Side-chain replacements in a nanobody against a Stenotrophomonas AP2 domain-containing protein

The target is an AP2 domain-containing protein from Stenotrophomonas: MRRKLGEWEVWSSVENDGGPTYRTAIWVKHEGRGIIRAHYLQGFRHNQAEEATRFIEQQLNDVTGVSVDGTLRIR

The starting nanobody, numbered sequentially rather than by an antibody scheme: EVQLVESGGGLVRAGGSLRLSCAASLRGYDPRSILMGWFRQDPGKEREFVAAIKWYSGKTSYPDSVKGRFTISKDNARNAVYLQMNNLKPEDTAVYYCAVLIFETEDDPARTYWGQGTQVTVSS

The predicted pose of the binder on its target:
Amino acid sequence: MRRKLGEWEVWSSVENDGGPTYRTAIWVKHEGRGIIRAHYLQGFRHNQAEEATRFIEQQLNDVTGVSVDGTLRIR
Amino acid sequence: EVQLVESGGGLVRAGGSLRLSCAASLRGYDPRSILMGWFRQDPGKEREFVAAIKWYSGKTSYPDSVKGRFTISKDNARNAVYLQMNNLKPEDTAVYYCAVLIFETEDDPARTYWGQGTQVTVSS
């Protein structure tokens, strides 16, 4: 799922890094300012990709804004 | 500086209940940039997500393994987070950690702060 918040694009990722669990991140991009950053939710490990996807999409839906430096605001 | 202090761990029989508490020092941070949670870890295994709560809205998230048995809650006045654990099973035995993830940073996307951990042991 990909969202647009003003001049920012925001989306989520589910990643497996070779271990038995999945990590999640929220990405922000401001093309005009050349900013792209990942907000990994450190420690939020999930045993199944589907569970990780449900979790991170819930968090993405709750993003209300992105500050000029790429910091997330959540509901 | 973020400081987290857990309490409430102990030994409990299967089917029992236990309530963990976490006192947090979060002054100066925007509540809309704060996600708090509980995690657990067995020796030799990765830390496992157990519960999360958004500091601003109070919205909660749980993995399937604890949904319906565990409840995370917060107390804004005390800057505290709680984990109510019901119908405990031997597989819930672990060190439980309070954690806070703060999205507000100048150089890095997010930073997670961890407490010292509290042992929960569930006997059969």

All structures and binding effects here come from computation, not experiment.

1. The first step makes D107I and P109A in the nanobody's CDR3. Asp107 has no steady partner, while Pro109 rests on the target's Ala38 and His39. Predicted binding is weaker, so the starting design remains the baseline. The variant has no reliable pose; losing proline may cost both packing and loop stiffness.

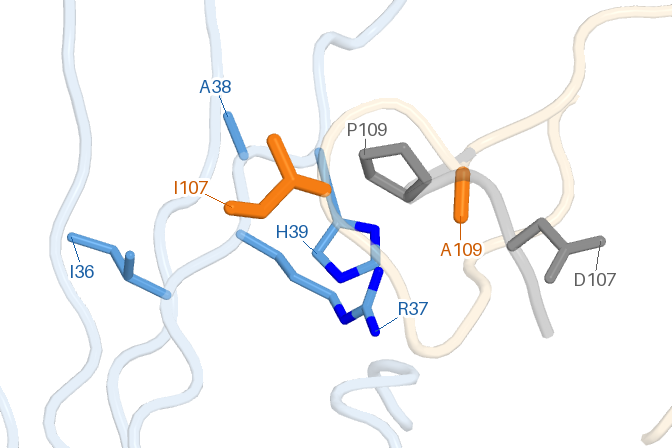
P109A and D107I, overlaid on the earlier pose near target Arg37, Ala38 and His39, with old side chains gray, new ones orange and target residues blue. Each close-up shows one of several predicted models, with close polar atoms joined by dashes; some don't hold up in repeat predictions, and the text doesn't count them.

2. S61Q lengthens a CDR2 serine that touches target Phe55 and hydrogen-bonds to Gln58 and Gln59; L101V shortens a CDR3 leucine lying on target Leu41 and Phe44. The predicted effect is negative. No dependable complex emerges, perhaps because glutamine crowds the target helix, though either replacement could be responsible.

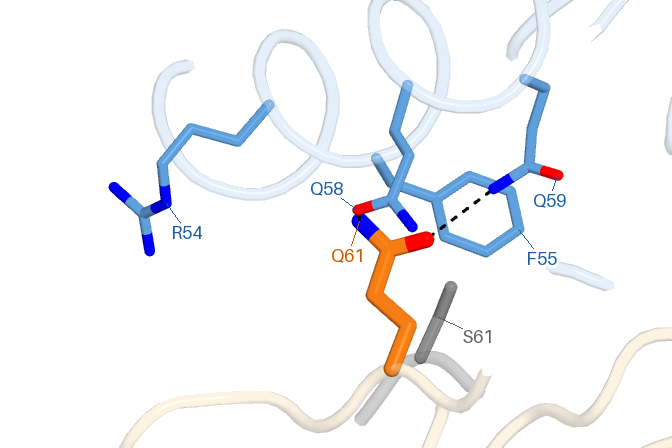
S61Q beside target Arg54, Phe55, Gln58 and Gln59.

3. R32S changes a CDR1 residue whose backbone hydrogen-bonds to that of target Ile74, and L101N puts an amide where leucine meets target Leu41 and Phe44. The pair brings a predicted gain and becomes the baseline. Ser32 bonds to the Ile74 backbone and touches target Arg75, while Asn101 keeps the Phe44 contact. The pose shifts, bringing binder Leu35 onto target Phe55 and breaking the salt bridge from binder Glu46 to target Arg45. Removing a positive charge near Arg75 may help, but the rearrangement obscures the cause.

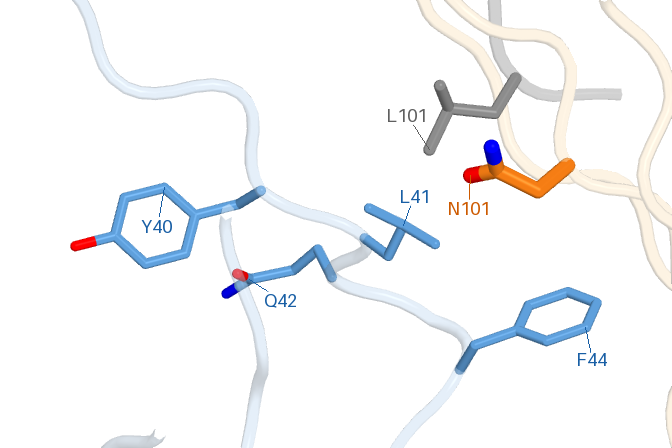
L101N with target Tyr40, Leu41, Gln42 and Phe44.

4. In CDR3, F103Q replaces a ring lying against target Leu41 and Ile74, and T112L a threonine against target Gly43 and Phe44. Predicted binding is much weaker, and the nanobody cannot be placed with confidence. Glutamine is probably a poor cover for two aliphatic side chains, and leucine may be too large at 112.

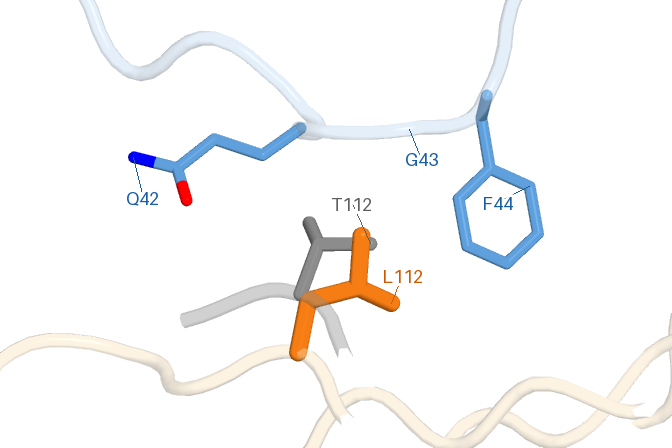
T112L next to target Gln42, Gly43 and Phe44.

5. A99M and T112R enlarge two CDR3 residues that contact target Phe44, with Thr112 also reaching Gly43. The result is a large predicted loss. There is no trustworthy pose to inspect, but long side chains plausibly take up room that this target loop needs.

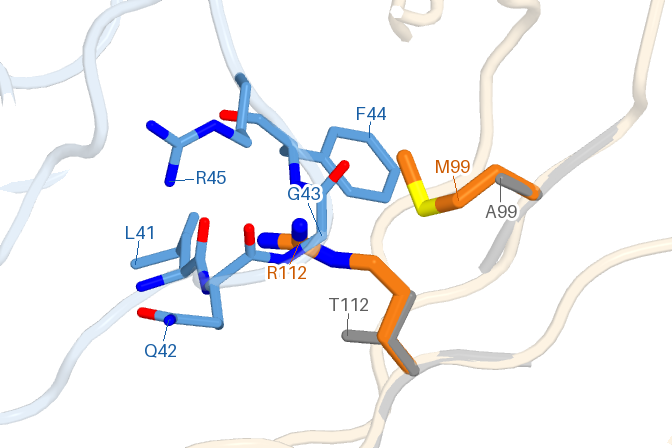
T112R and A99M, overlaid on the earlier pose along target Leu41 to Arg45.

6. This step combines G37N, S61G and F103L, one in each CDR. Gly37 grazes target Phe44, Ser61 now only brushes target Glu51, Phe55 and Gln58, and Phe103 sits on target Leu41 and Ile74. The predicted effect is strongly negative, leaving the binding mode unresolved. Leucine may not fill the ring's space, and asparagine may crowd Phe44.

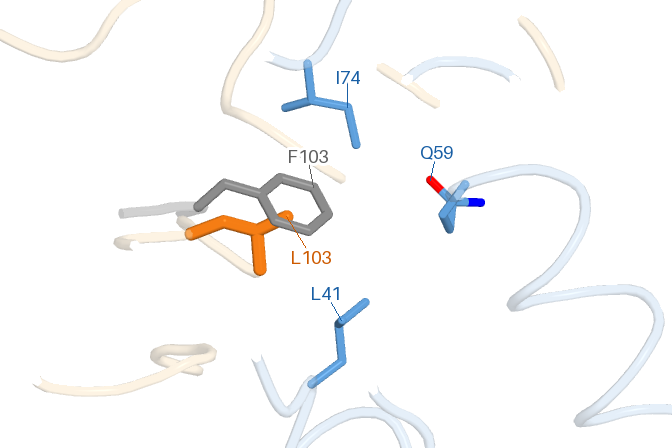
F103L, overlaid on the earlier pose near target Leu41, Gln59 and Ile74.

7. S33R in CDR1 accompanies E104A and T105S in CDR3. Ser33 has no steady contact, Glu104 forms a salt bridge with target Arg37 and leans on Thr71, and Thr105 skims that same threonine. Predicted binding is stronger, and all three enter the baseline. Arg33 finds no lasting partner, while Ala104 and Ser105 touch the target only lightly. Binder Lys54 and Glu106 gain packing on target Asp62 and Ser67 respectively, though binder Ser32 loses its hydrogen bond. The Arg37 salt bridge seems dispensable, and smaller side chains may let CDR3 settle differently.

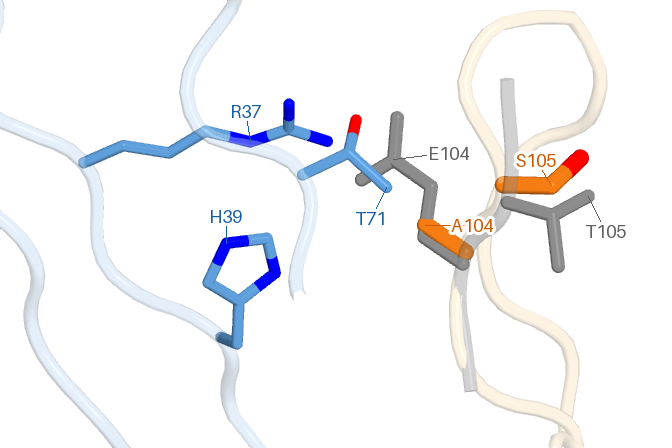
E104A and T105S near target Arg37, His39 and Thr71.

8. F103I puts a branched aliphatic group in place of the ring on target Leu41 and Ile74. T112V removes the hydroxyl from a residue now hydrogen-bonded to the backbone of target Gln42. A large predicted loss follows, with no convincing pose. Valine nearly matches threonine in shape, which hints that the hydroxyl matters, although losing the ring could explain everything.

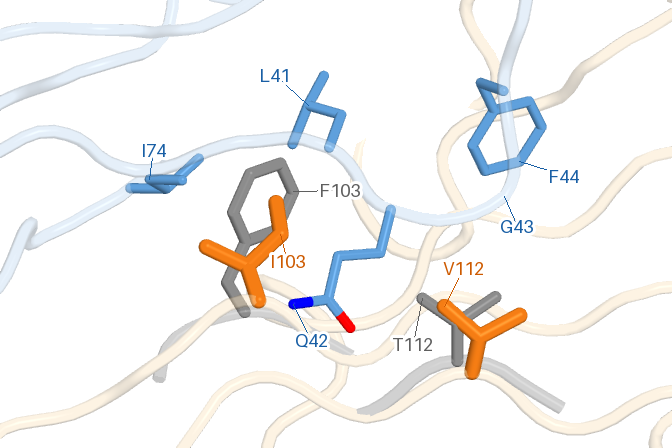
F103I and T112V with target Leu41, Gln42, Phe44 and Ile74.

9. S61M and A99Y add bulk where Ser61 lightly meets target Phe55 and Gln58 and Ala99 abuts target Phe44. Predicted binding is far weaker, and the docking is uncertain. As in step 5, the space beside Phe44 may hold little more than a methyl group.

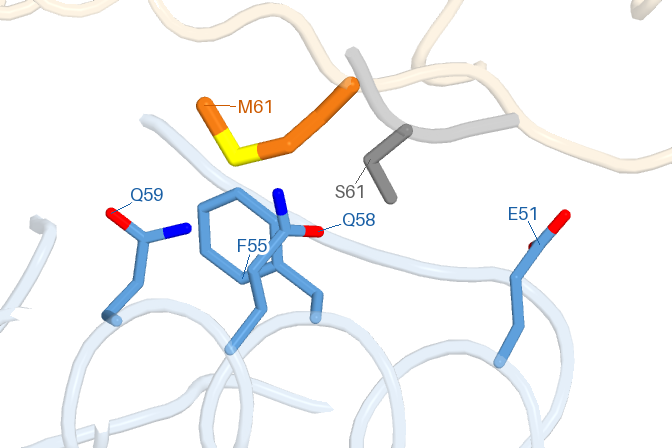
S61M facing target Glu51, Phe55, Gln58 and Gln59.

10. M36I alters a CDR1 residue at the edge of target Phe44, and S61P the serine brushing target Phe55 and Gln58. The predicted effect is sharply negative, with no settled complex. Such light contacts explain little; proline or the branched isoleucine may distort the nanobody's own strands.

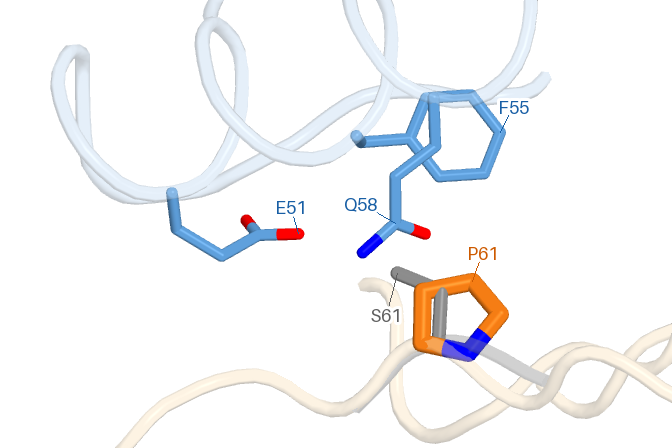
S61P beside target Glu51, Phe55 and Gln58.

11. L35N, S61L and F103H come together. Leu35 lies on target Phe44 and Phe55, Ser61 skims Phe55 and Gln58, and Phe103 covers target Leu41 and Ile74. The predicted loss is large, and no reliable pose results. Making both 35 and 103 more polar probably leaves the target's hydrophobic patch poorly matched.

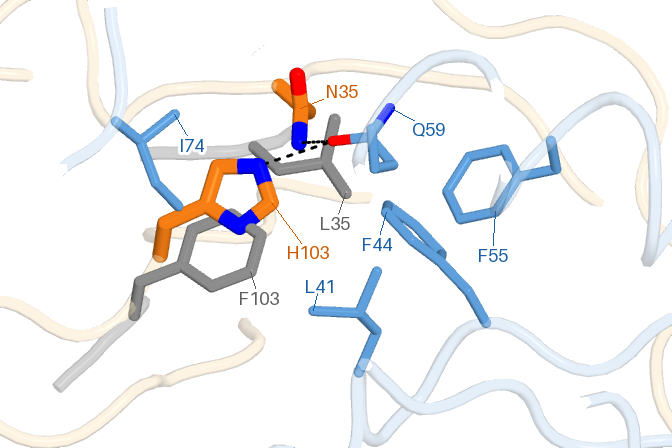
L35N and F103H among target Leu41, Phe44, Phe55 and Ile74.

12. V100A and D108S trim CDR3, where Val100 only grazes target Phe44 and Asp108 has no steady partner. Predicted binding is much stronger, making this the baseline. Ala100 and Ser108 contact the target no more than their predecessors did. Elsewhere, binder Arg33 gains a hydrogen bond to the backbone of target Leu72, Thr112 regains packing on target Phe44, and Glu106 moves from target Ser67 to Thr71. The benefit therefore looks indirect, perhaps through the shape of CDR3, and cannot be assigned to either replacement alone.

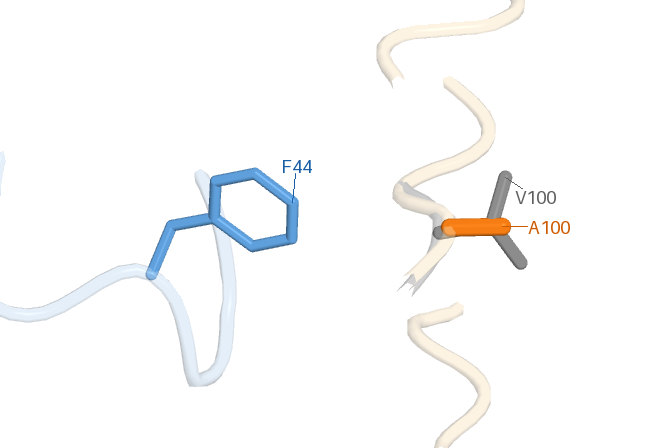
V100A and target Phe44.

13. E106D shortens a CDR3 glutamate that rests on target Thr71 near the like-charged Asp69. T112R replaces the threonine that bonds to the target's Gln42 backbone and touches Phe44. The predicted effect is strongly negative, without a credible pose. Arginine at 112 is shared with step 5 and is the likelier culprit, though it is never tested alone.

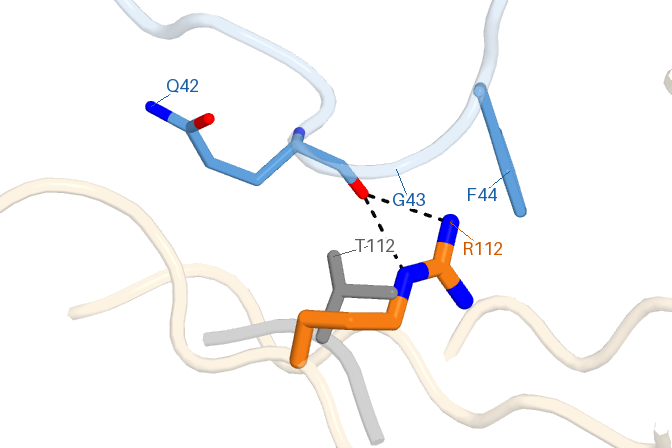
T112R against target Gln42, Gly43 and Phe44.

14. G37N adds a side chain where glycine just reaches target Phe44, and A110I enlarges a CDR3 alanine with no stable contact. Predicted binding falls steeply, and the placement is uncertain. Asparagine may intrude on Phe44, as suspected in step 6, or isoleucine may disturb the loop.

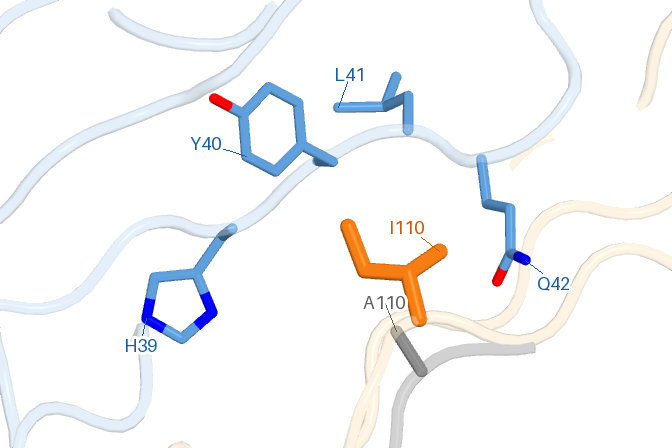
A110I, overlaid on the earlier pose near target His39, Tyr40, Leu41 and Gln42.

15. R33W replaces the arginine bonded to the backbone of target Leu72, while A110I again changes the alanine that lacks a partner. This gives a large predicted loss and no well-defined complex. Tryptophan may fit poorly along the target strand, but A110I, common to this step and the previous one, is equally suspect.

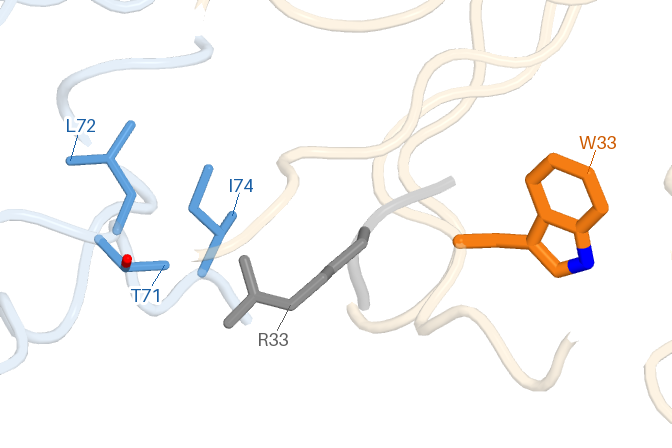
R33W near target Thr71, Leu72 and Ile74.

16. L35I changes the branching of the CDR1 leucine on target Phe44 and Phe55, and N101L restores leucine where asparagine now meets target Leu41 and Phe44. The predicted effect is positive, and both join the baseline. Ile35 contacts target Phe44 and Gln59, while Leu101 keeps the asparagine's partners. Leucine plausibly suits those nonpolar neighbours better, which suggests that the gain in step 3 may have owed more to R32S or the shifted pose.

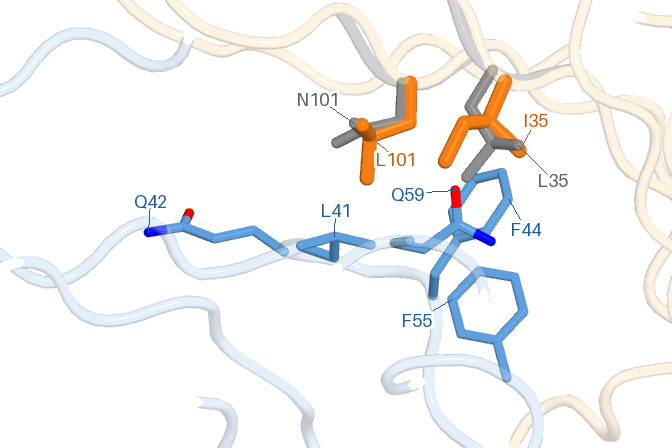
L35I and N101L with target Leu41, Phe44, Phe55 and Gln59.

17. I35L reverses the change beside target Phe44 and Gln59, and S105G removes a side chain that brushes target Thr71. Predicted binding is weaker, so the baseline stands. Leu35 keeps Phe44 but not Gln59, and Gly105 still grazes Thr71. Despite some new contacts elsewhere, binder Ser32 and Arg33 lose the hydrogen bonds that both make to the target backbone in the baseline. Isoleucine may position CDR1 better, or glycine may loosen CDR3.

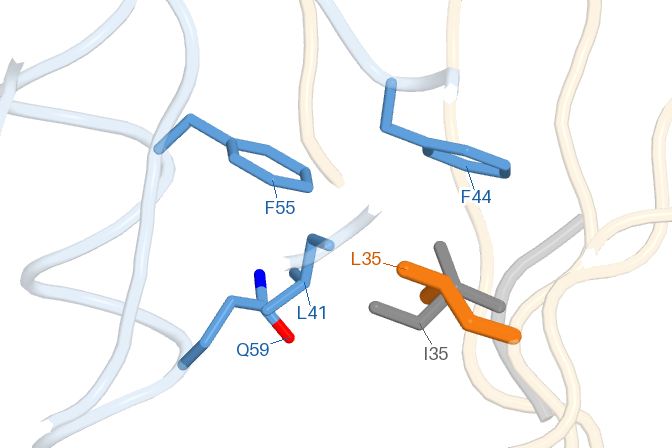
I35L beside target Leu41, Phe44, Phe55 and Gln59.

The best design is that of step 16, carrying R32S, S33R, L35I, V100A, E104A, T105S and D108S. Its interface is modelled with confidence, and its predicted binding is much stronger than at the start.

Its sequence is: EVQLVESGGGLVRAGGSLRLSCAASLRGYDPSRIIMGWFRQDPGKEREFVAAIKWYSGKTSYPDSVKGRFTISKDNARNAVYLQMNNLKPEDTAVYYCAALIFASEDSPARTYWGQGTQVTVSS

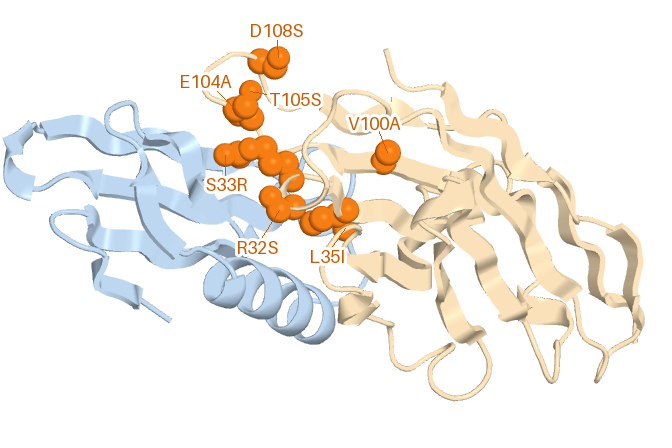
The final complex, with the target pale blue, the binder pale orange and side chains that differ from the start as orange spheres.

The predictions favor a close hydrophobic fit around the target's Leu41, Phe44 and Ile74. On the binder, that means aliphatic Ile35 and Leu101, aromatic Phe103, small Gly37 and Ala99, and Thr112, which both touches Phe44 and bonds to the target's Gln42 backbone. Framework Phe39, Phe49 and Trp114 extend the packing.

Around this core they favor polar partners. Binder Ser32 and Arg33 bond to the target backbone at Ile74 and Leu72, binder Lys54 and Lys59 pair with target Asp62, and binder Asp64 pairs with target Arg54, although these salt bridges are never probed by replacement. Small, uncharged residues at binder positions 100, 104, 105 and 108 accompany predicted gains.

The predictions disfavor added bulk at binder positions 37, 99 and 110, and every replacement tried for Ser61, Phe103 or Thr112. Because each step changes several residues, these preferences are inferred from recurring patterns rather than isolated effects.